# Nanobody designs against a SnoaL-like domain-containing protein

Target, a SnoaL-like domain-containing protein: MAFDPVEEIKRFHGAINALDFDMIEDYFADDATYVSNGVGSLSGRAEIMVAFRKYFDDYPDQTAINTLVEKVSPHAGRAVWSVRATHSKTGKPLVREGEETITFNEDGRVTHVEVTDYREF

Starting nanobody, numbered sequentially along the chain: EVQLVESGGGLVQPGGSLRLSCTTSTSLFSFEVMGWYRQAPGKQRELVASITIRGRKYYADSMKGRFTISRDNARNTVFLEMNNLTTEDTAVYYCNAKEVDDNGNATNYWGQGTQVTVSS

Backbone model:
């Protein structure tokens, strides 16, 4: 079967939305990178998973909705999303809109996530 | 309709133990992740523990070593075993279930909560 980056992004985001850290970790390649305007870059699956666990300890009620998921190339796609959450320590609301490009290797693992647009309200 | 029913809360002395149960109206295999959250007076709801459909467990850092999450798929029940409780563990404990659709969106289901009170 041909690889479908749109379907894999939906599954990847579904794992994140469920806080399925087992499946999230399985998605990342060992040497994956994660880049955003807000945090700079993370290098390697272990570093990315530490950051994800810490982030979701702060925002365990986060809800993200994909408004668009589209193919960019045979092994890459783009997602546009909105996020709502409440900080678990301070109670401060978080409302965020953004987009990201997700790149996969031939094994279907995530090698790069780049958040390319980011707006907080 | 999905329903989550918590039980097992109550009053316990410091150092004591409690076991919380959450029974679902549907198969546990409908949910990608089941978990326990808590909300203490004057604080926000926080994650305590979660367990994936494949059985992998996650604990918030402050809970490590004292709490154990488990699931009984045949009885549609998730448990939280809480040991060596302190007054800081006093909270309403909520069961949570996360269902993921084919578009990657998640629906959260919540129980009504069960009170845990730790006092001497």
């Amino acid at each position: 079967m041909a690889f479908d980056p749109v379907e894999e992004i939906k599954r990847f985001h579904g794992a994140i939305n469920a806080l399925d850290f087992d499946m999230i970790e399985d998605y990342f390649a060992d040497d994956a990178t994660y880049v955003s305007n807000g945090v700079g870059s993370l290098s390697g699956r272990a570093e990315i998973m530490v950051a994800f666990r810490k982030y979701f300890d702060d925002y365990p009620d986060q809800t993200a909705i994909n408004t668009l998921v589209e193919k960019v190339s045979p092994h890459a796609g783009r997602a546009v999303w909105s996020v709502r959450a409440t900080h678990s320590k301070t109670g401060k609301p978080l409302v965020r809109e953004g987009e990201e490009t997700i790149t996969f290797n031939e094994d279907g693992r995530v090698t790069h996530v780049e958040v390319t647009d980011y707006r907080e309200f | 309709e999905v329903q989550l029913v918590e039980s097992g809360g109550g009053l316990v002395q410091p150092g004591g133990s409690l076991r919380l149960s959450c029974t679902t109206s549907t198969s546990l295999f409908s949910f990608e992740v089941m978990g326990w959250y808590r909300q203490a007076p004057g604080k926000q709801r926080e994650l305590v523990a979660s367990i994936t459909i494949r059985g992998r467990k996650y604990y918030a850092d402050s809970m490590k070593g004292r709490f154990t999450i488990s699931r009984d798929n045949a009885r549609n029940t998730v448990f939280l075993e809480m040991n060596n409780l302190t007054t800081e563990d006093t909270a309403v404990y909520y069961c949570n279930a996360k269902e993921v659709d084919d578009n990657g969106n998640a629906t959260n289901y919540w129980g009504q909560g069960t009170q845990v009170t730790v006092s001497s």

All structures and binding outcomes here are predictions drawn from modelled interfaces, not measurements.

## 1. D102P

With D102P in CDR3, predicted affinity is lower than for the starting nanobody, which remains the baseline. The binder's Asp102 grazes target Glu7 and Lys10, whereas proline keeps only the faint contact with Lys10. In CDR2, Arg54 and Arg56 lose salt bridges to target Asp26 and Glu25, respectively. There are gains too: binder Arg54 pairs with target Asp20, Asn103 hydrogen-bonds to target Lys10, and Asn105 meets target Ile65. Removing a negative charge near Lys10 or stiffening the loop may be the cost, but these mixed changes do not settle it.

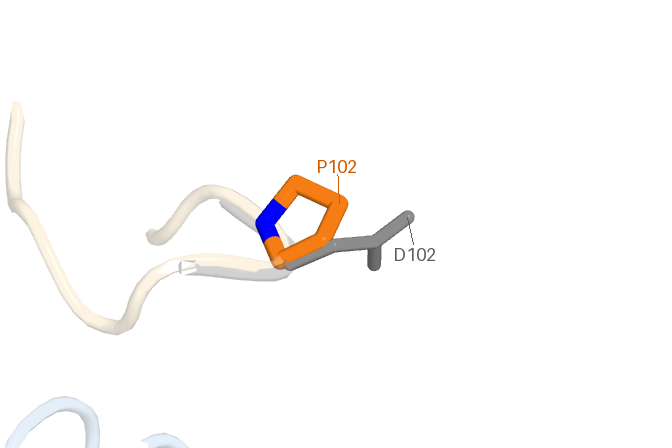
D102P is shown with the old side chain in gray and the new one in orange; target residues, blue in these close-ups, are too distant to be drawn here. Only one of the repeated predictions is pictured each time, with dashes for its possible hydrogen bonds; the text goes by what most predictions agree on, which may be fewer bonds.

## 2. E32N

The CDR1 replacement E32N makes the modelled interaction stronger. The binder's Glu32 rests against target Ala18 and Asp20, which puts like charges close together. Neutral asparagine keeps the Ala18 contact, and relief of that repulsion probably explains the gain.

The pose also shifts. Binder Arg54 forms a salt bridge with target Asp20, and Arg56 settles against target Phe21. Binder Val33 leaves Asp20, and framework Gln44 leaves target Ser88 and Gly91. This design becomes the baseline.

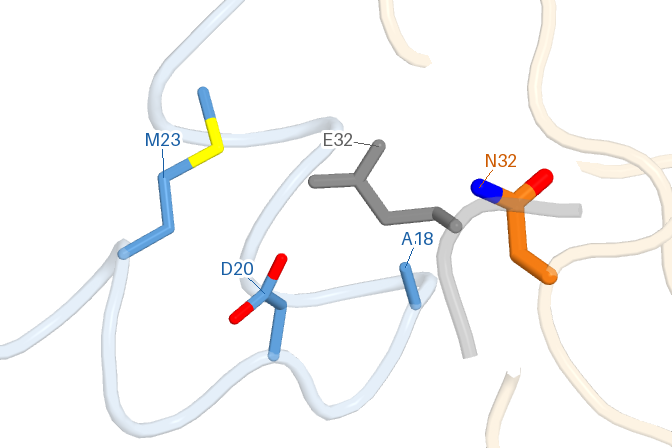
E32N is shown with target Ala18, Asp20 and Met23.

## 3. V33I and N103D

Combining V33I in CDR1 with N103D in CDR3 gives a better predicted binder. Val33 touches target Ala18, and the slightly larger isoleucine reaches Leu19 as well, extending a nonpolar contact. At binder position 103, asparagine's hydrogen bond to target Lys10 becomes a salt bridge from aspartate, while the backbone hydrogen bond to target Asn66 persists. Both changes suit their surroundings, but their contributions cannot be separated. Both carry forward.

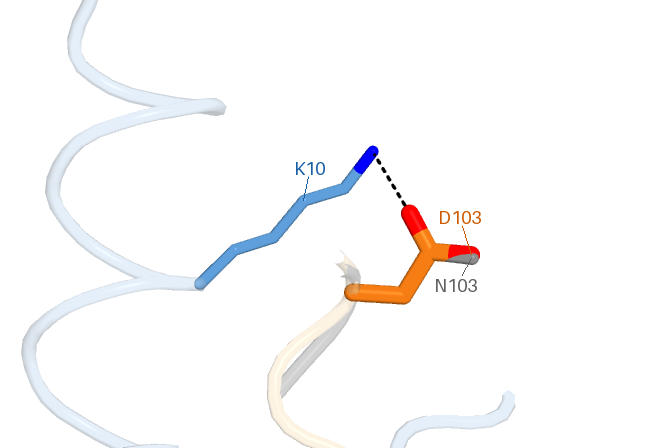
N103D is shown with target Lys10.

## 4. R54H and A106L

Predicted affinity decreases sharply with R54H in CDR2 and A106L in CDR3. The model cannot place this nanobody reliably, so only the old contacts offer clues. In the baseline, Arg54 lies against target Asp20 and forms a salt bridge with it, which a shorter, mostly neutral histidine is unlikely to reproduce. Binder Ala106 sits against target Asn17, where leucine may be too bulky. Either replacement could be responsible, and neither is kept.

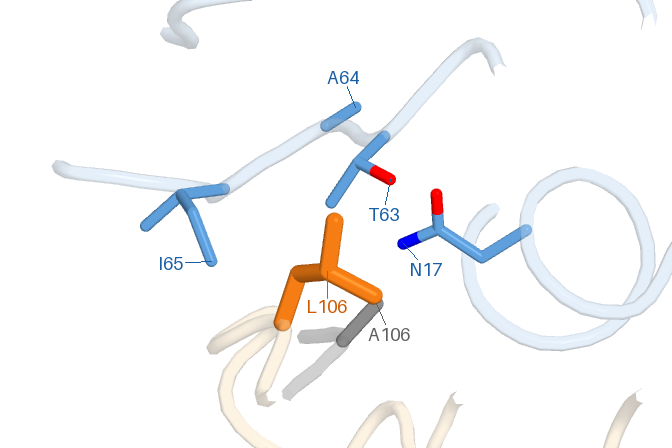
A106L is laid onto the earlier design's pose, with target Asn17, Thr63, Ala64 and Ile65.

## 5. V100K and A106I

The CDR3 pair V100K and A106I yields a much poorer predicted binder, with no dependable binding geometry. The baseline's Val100 nestles against Gly14, Asn17 and Ala18 on a target helix. Glycine and alanine leave a surface suited to a compact nonpolar group and offer no charged partner for lysine. Isoleucine at binder position 106 also adds a branched side chain beside target Asn17. Misplaced charge, crowding or both could account for the result. The baseline stands.

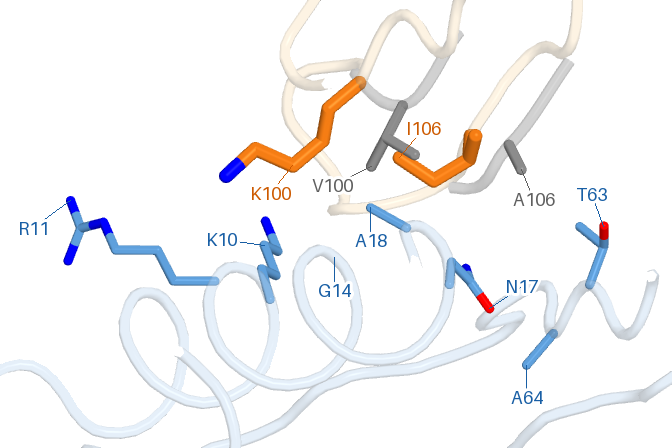
V100K and A106I are shown with target Lys10, Arg11, Gly14, Asn17, Ala18, Thr63 and Ala64.

## 6. V100G and G104E

When CDR3 receives V100G and G104E, the modelled interaction gets far weaker, and the nanobody's placement becomes uncertain. Glycine at position 100 removes the side chain that covers target Gly14, Asn17 and Ala18. The binder's Gly104 hydrogen-bonds through its backbone to target Asn17, a close approach that may depend on glycine's small size and conformational freedom. Glutamate would bring both bulk and charge to that spot. The two effects are not distinguished, and both replacements are dropped.

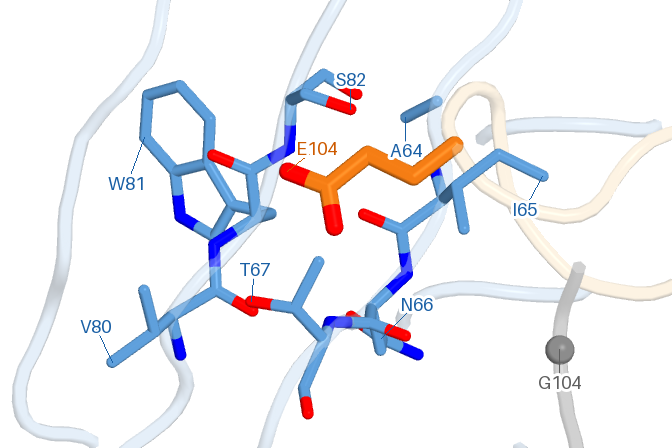
G104E is laid onto the earlier design's pose, with target Ala64, Ile65, Asn66, Thr67, Val80, Trp81 and Ser82.

## 7. K98R, D101N and N108L

Predicted affinity is higher with K98R, D101N and N108L, all in CDR3. The binder's Lys98 hydrogen-bonds to the target backbone at Asn17 and Gln62. Arginine keeps those bonds, adds the backbone of target Asp61, and both touches and hydrogen-bonds to target Thr63. Its broad guanidinium group is well suited to bridging several carbonyl oxygens. Binder position 101 has no lasting target contact before or after, while Leu108 exchanges asparagine's hydrogen bond to Thr63 for a light touch.

Elsewhere, binder Arg56 gains a salt bridge with target Asp57, and the binder's own Asp61, in the framework, meets target Lys89. Binder Asp103 loses its bonds to target Lys10 and Asn66, and Ala106 loosens from target Asn17. Arg98 is a plausible source of the net gain, although it is not tested alone. All three replacements enter the baseline.

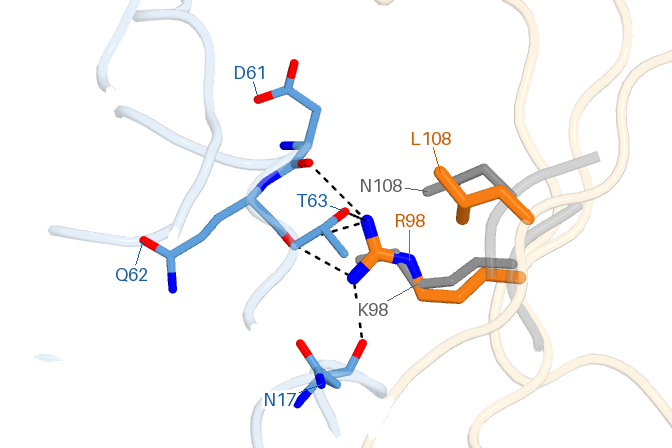
K98R and N108L are shown with target Asn17, Asp61, Gln62 and Thr63.

## 8. R98G, N105W and L108V

The design carrying R98G, N105W and L108V in CDR3 has far lower predicted affinity and no trustworthy pose. Glycine cannot supply the side-chain hydrogen bonds that Arg98 makes to target Asn17, Asp61, Gln62 and Thr63. Binder Asn105 lies against Ile65 and bonds to the backbone of Asn66 on a target strand, an arrangement that the much larger tryptophan is unlikely to preserve. Leu108 only skims target Thr63, so shortening it seems a less likely cause. The baseline is retained.

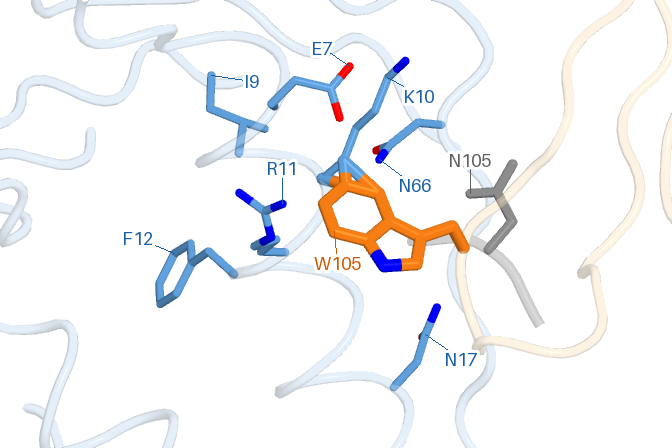
N105W is shown with target Glu7, Ile9, Lys10, Arg11, Phe12, Asn17 and Asn66.

## 9. I53L, E99V and A106P

With I53L in CDR2 and E99V and A106P in CDR3, predicted affinity is essentially unchanged. Binder positions 53 and 99 make no persistent target contact with either their old or new side chains. Ala106 only brushes target Asn17 and Thr63, whereas proline sits firmly against both and reaches Ile65. Binder Tyr58 also gains contact with target Leu19. The added contacts bring no net benefit, perhaps because another replacement offsets them, and the baseline stays as it is.

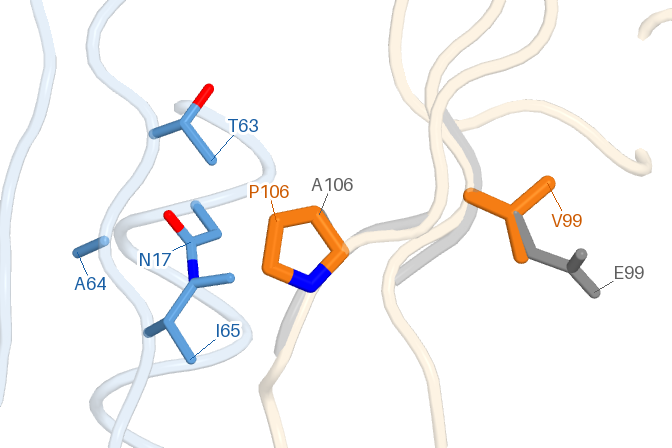
A106P and E99V are shown with target Asn17, Thr63, Ala64 and Ile65.

## 10. R54Y, R98I and N105Y

R54Y in CDR2, together with R98I and N105Y in CDR3, greatly weakens the modelled interaction and leaves the binding mode unresolved. Tyrosine lacks the charge that pairs binder Arg54 with target Asp20. Isoleucine has no side-chain donors to take over Arg98's bonds to the target backbone. Tyr105 puts a large ring where a small amide fits against target Ile65 and Asn66. With several polar interactions disturbed at once, no single replacement can be blamed, and none is adopted.

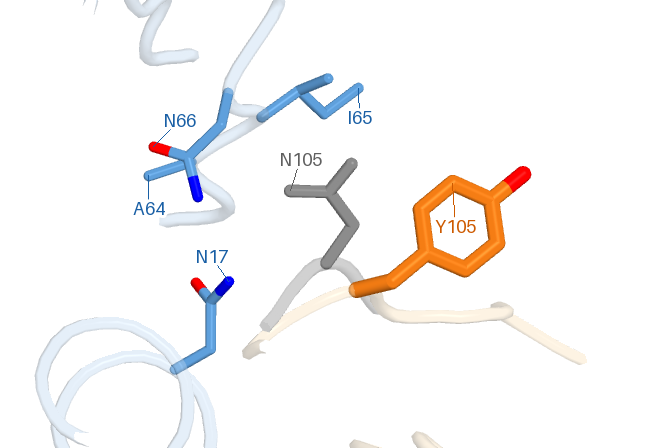
N105Y is laid onto the earlier design's pose, with target Asn17, Ala64, Ile65 and Asn66.

## 11. F29L

F29L in CDR1 leaves predicted affinity about the same. Neither phenylalanine nor leucine holds a consistent contact with the target, which fits a neutral result for this exchange of hydrophobic side chains. The baseline keeps Phe29.

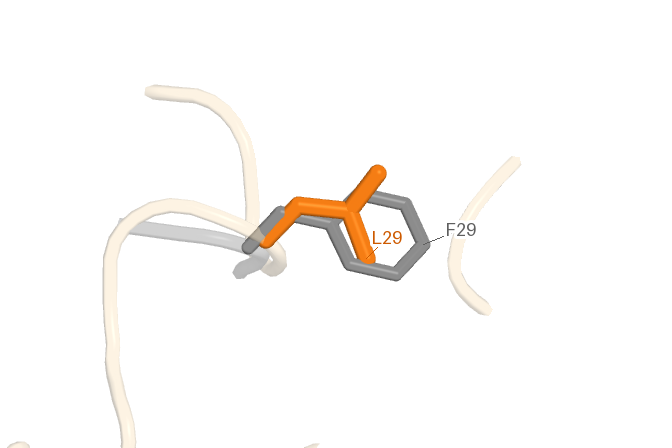
F29L is shown with no target residue near enough to be drawn.

## 12. I33D and L108M

Predicted affinity decreases steeply with I33D in CDR1 and L108M in CDR3, and no reliable complex emerges. The binder's Ile33 covers target Ala18 and Leu19. Aspartate would put a charge on that nonpolar patch, close to the target's acidic Asp20. This seems more disruptive than exchanging Leu108, which scarcely reaches target Thr63, for another hydrophobic residue, though the pairing leaves the cause unproven. Both replacements are discarded.

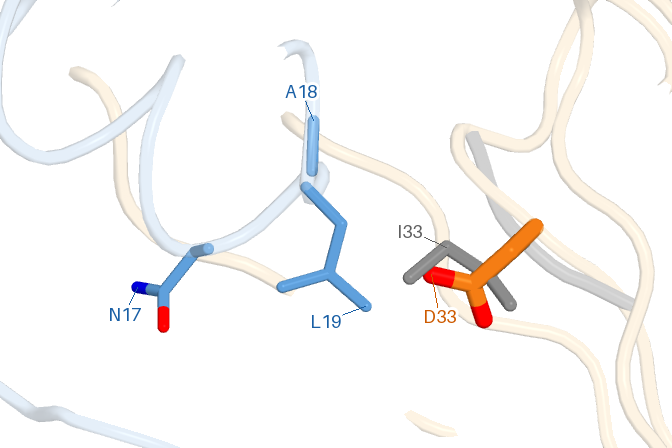
I33D is laid onto the earlier design's pose, with target Asn17, Ala18 and Leu19.

## 13. E99V and A106P

The CDR3 replacements E99V and A106P make a far poorer predicted binder, which the model cannot position with confidence. In the baseline, Glu99 has no stable target contact, and Ala106 only lightly meets target Asn17 and Thr63. Design 9 holds level with these same replacements plus I53L, at a position that also lacks a stable target contact. The contacts do not explain the difference, which may reflect loop conformation or sensitivity in the prediction. The baseline is unchanged.

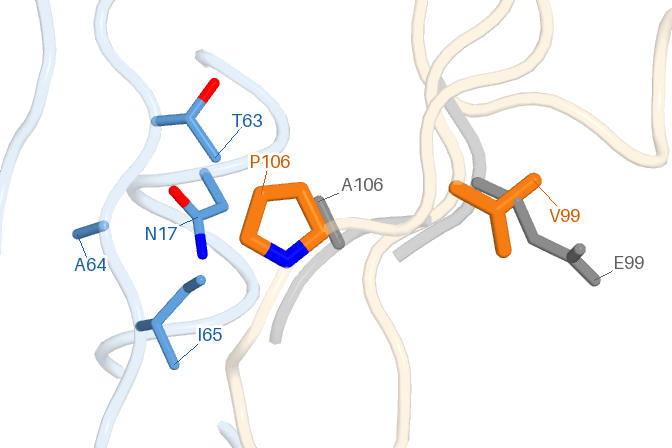
A106P and E99V are laid onto the earlier design's pose, with target Asn17, Thr63, Ala64 and Ile65.

## 14. F29L and A106P

Pairing F29L in CDR1 with A106P in CDR3 increases predicted affinity. Binder position 29 still makes no sustained target contact, while Pro106 turns alanine's glancing contacts with target Asn17 and Thr63 into firm ones. The gain comes despite binder Arg98 losing its hydrogen bond to Thr63 and binder Asp61 losing its packing against target Lys89.

Because F29L alone is neutral in design 11, the comparison points to proline, at least alongside Leu29. Its compact ring may fill the space and steady the loop. Designs 9 and 13, both containing E99V, show that any such benefit depends on the surrounding sequence. F29L and A106P both join the baseline.

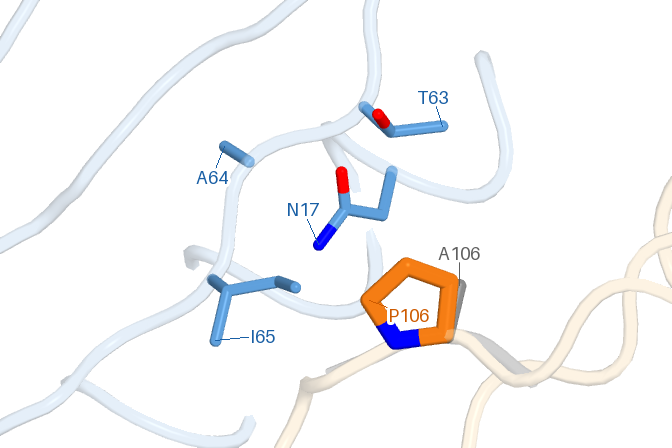
A106P is shown with target Asn17, Thr63, Ala64 and Ile65.

## 15. R54Y and R98H

With R54Y in CDR2 and R98H in CDR3, predicted affinity is much lower. Tyr54 still lies against target Asp20, but a hydrogen bond takes the place of arginine's salt bridge. His98 loses Arg98's bonds to the target backbone at Asn17, Asp61 and Gln62, and merely grazes Asn17, Gln62 and Thr63. Binder Tyr58 gains contact with target Leu19. The losses suggest that arginine's charge and reach matter at one or both positions. Neither replacement is kept.

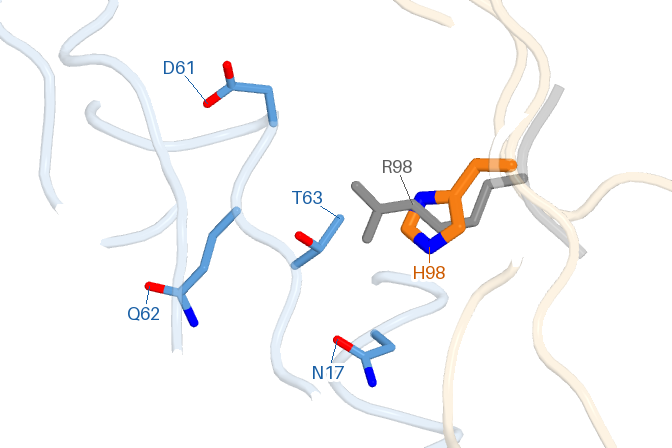
R98H is shown with target Asn17, Asp61, Gln62 and Thr63.

## The resulting nanobody

Design 14 is the best overall, with far higher predicted affinity than the starting nanobody and a confidently modelled interface. It carries F29L, E32N, V33I, K98R, D101N, N103D, A106P and N108L.

Final sequence: EVQLVESGGGLVQPGGSLRLSCTTSTSLLSFNIMGWYRQAPGKQRELVASITIRGRKYYADSMKGRFTISRDNARNTVFLEMNNLTTEDTAVYYCNAREVNDDGNPTLYWGQGTQVTVSS

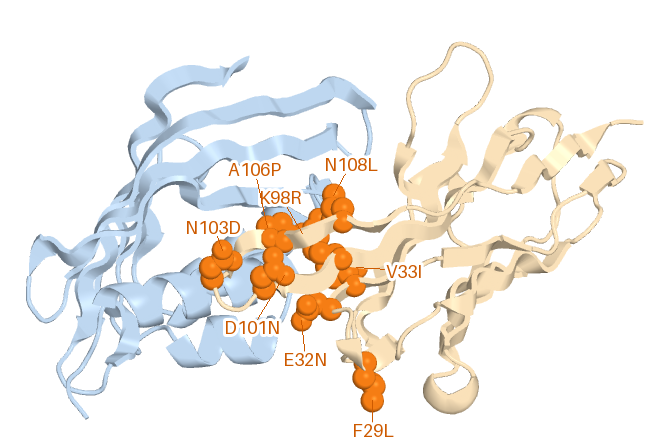
The final complex is shown with the target in pale blue, the binder in pale orange and the side chains that differ from the start as orange spheres.

## What this target wants from a binder

Around target Ala18, Leu19 and Asp20, the predictions favor neutral asparagine at binder position 32, hydrophobic isoleucine at 33 and arginine at 54 to pair with Asp20. Removing the acid at 32 is the clearest gain from a single replacement.

In CDR3, they favor Arg98 as a long hydrogen-bond donor to the target backbone at Asn17, Asp61 and Gln62, and compact Val100 against target Gly14, Asn17 and Ala18. Small residues suit the stretch that follows: Gly104 bonds to target Asn17, Asn105 meets target Ile65 and Asn66, and Pro106 fits against target Asn17 and Thr63 in the Leu29, Glu99 background.

The modelled interface also draws on binder Arg56, which touches target Phe21 and pairs with Asp57 despite the nearby Arg53. Binder Leu47 and Tyr58 rest on target Pro60, Tyr37 on target Asp61 and Leu108 on target Thr63, while binder Asp61 forms a salt bridge with target Lys89. Of these supporting positions, only 108 is varied.

The predictions argue against acids at binder positions 32 and 33, loss of arginine at 54 or 98, lysine or glycine at 100, proline at 102, and large side chains at 104 through 106. Apart from those at 32 and 102, these warnings come from combined replacements, so they describe unfavorable patterns more securely than the effect of any one residue.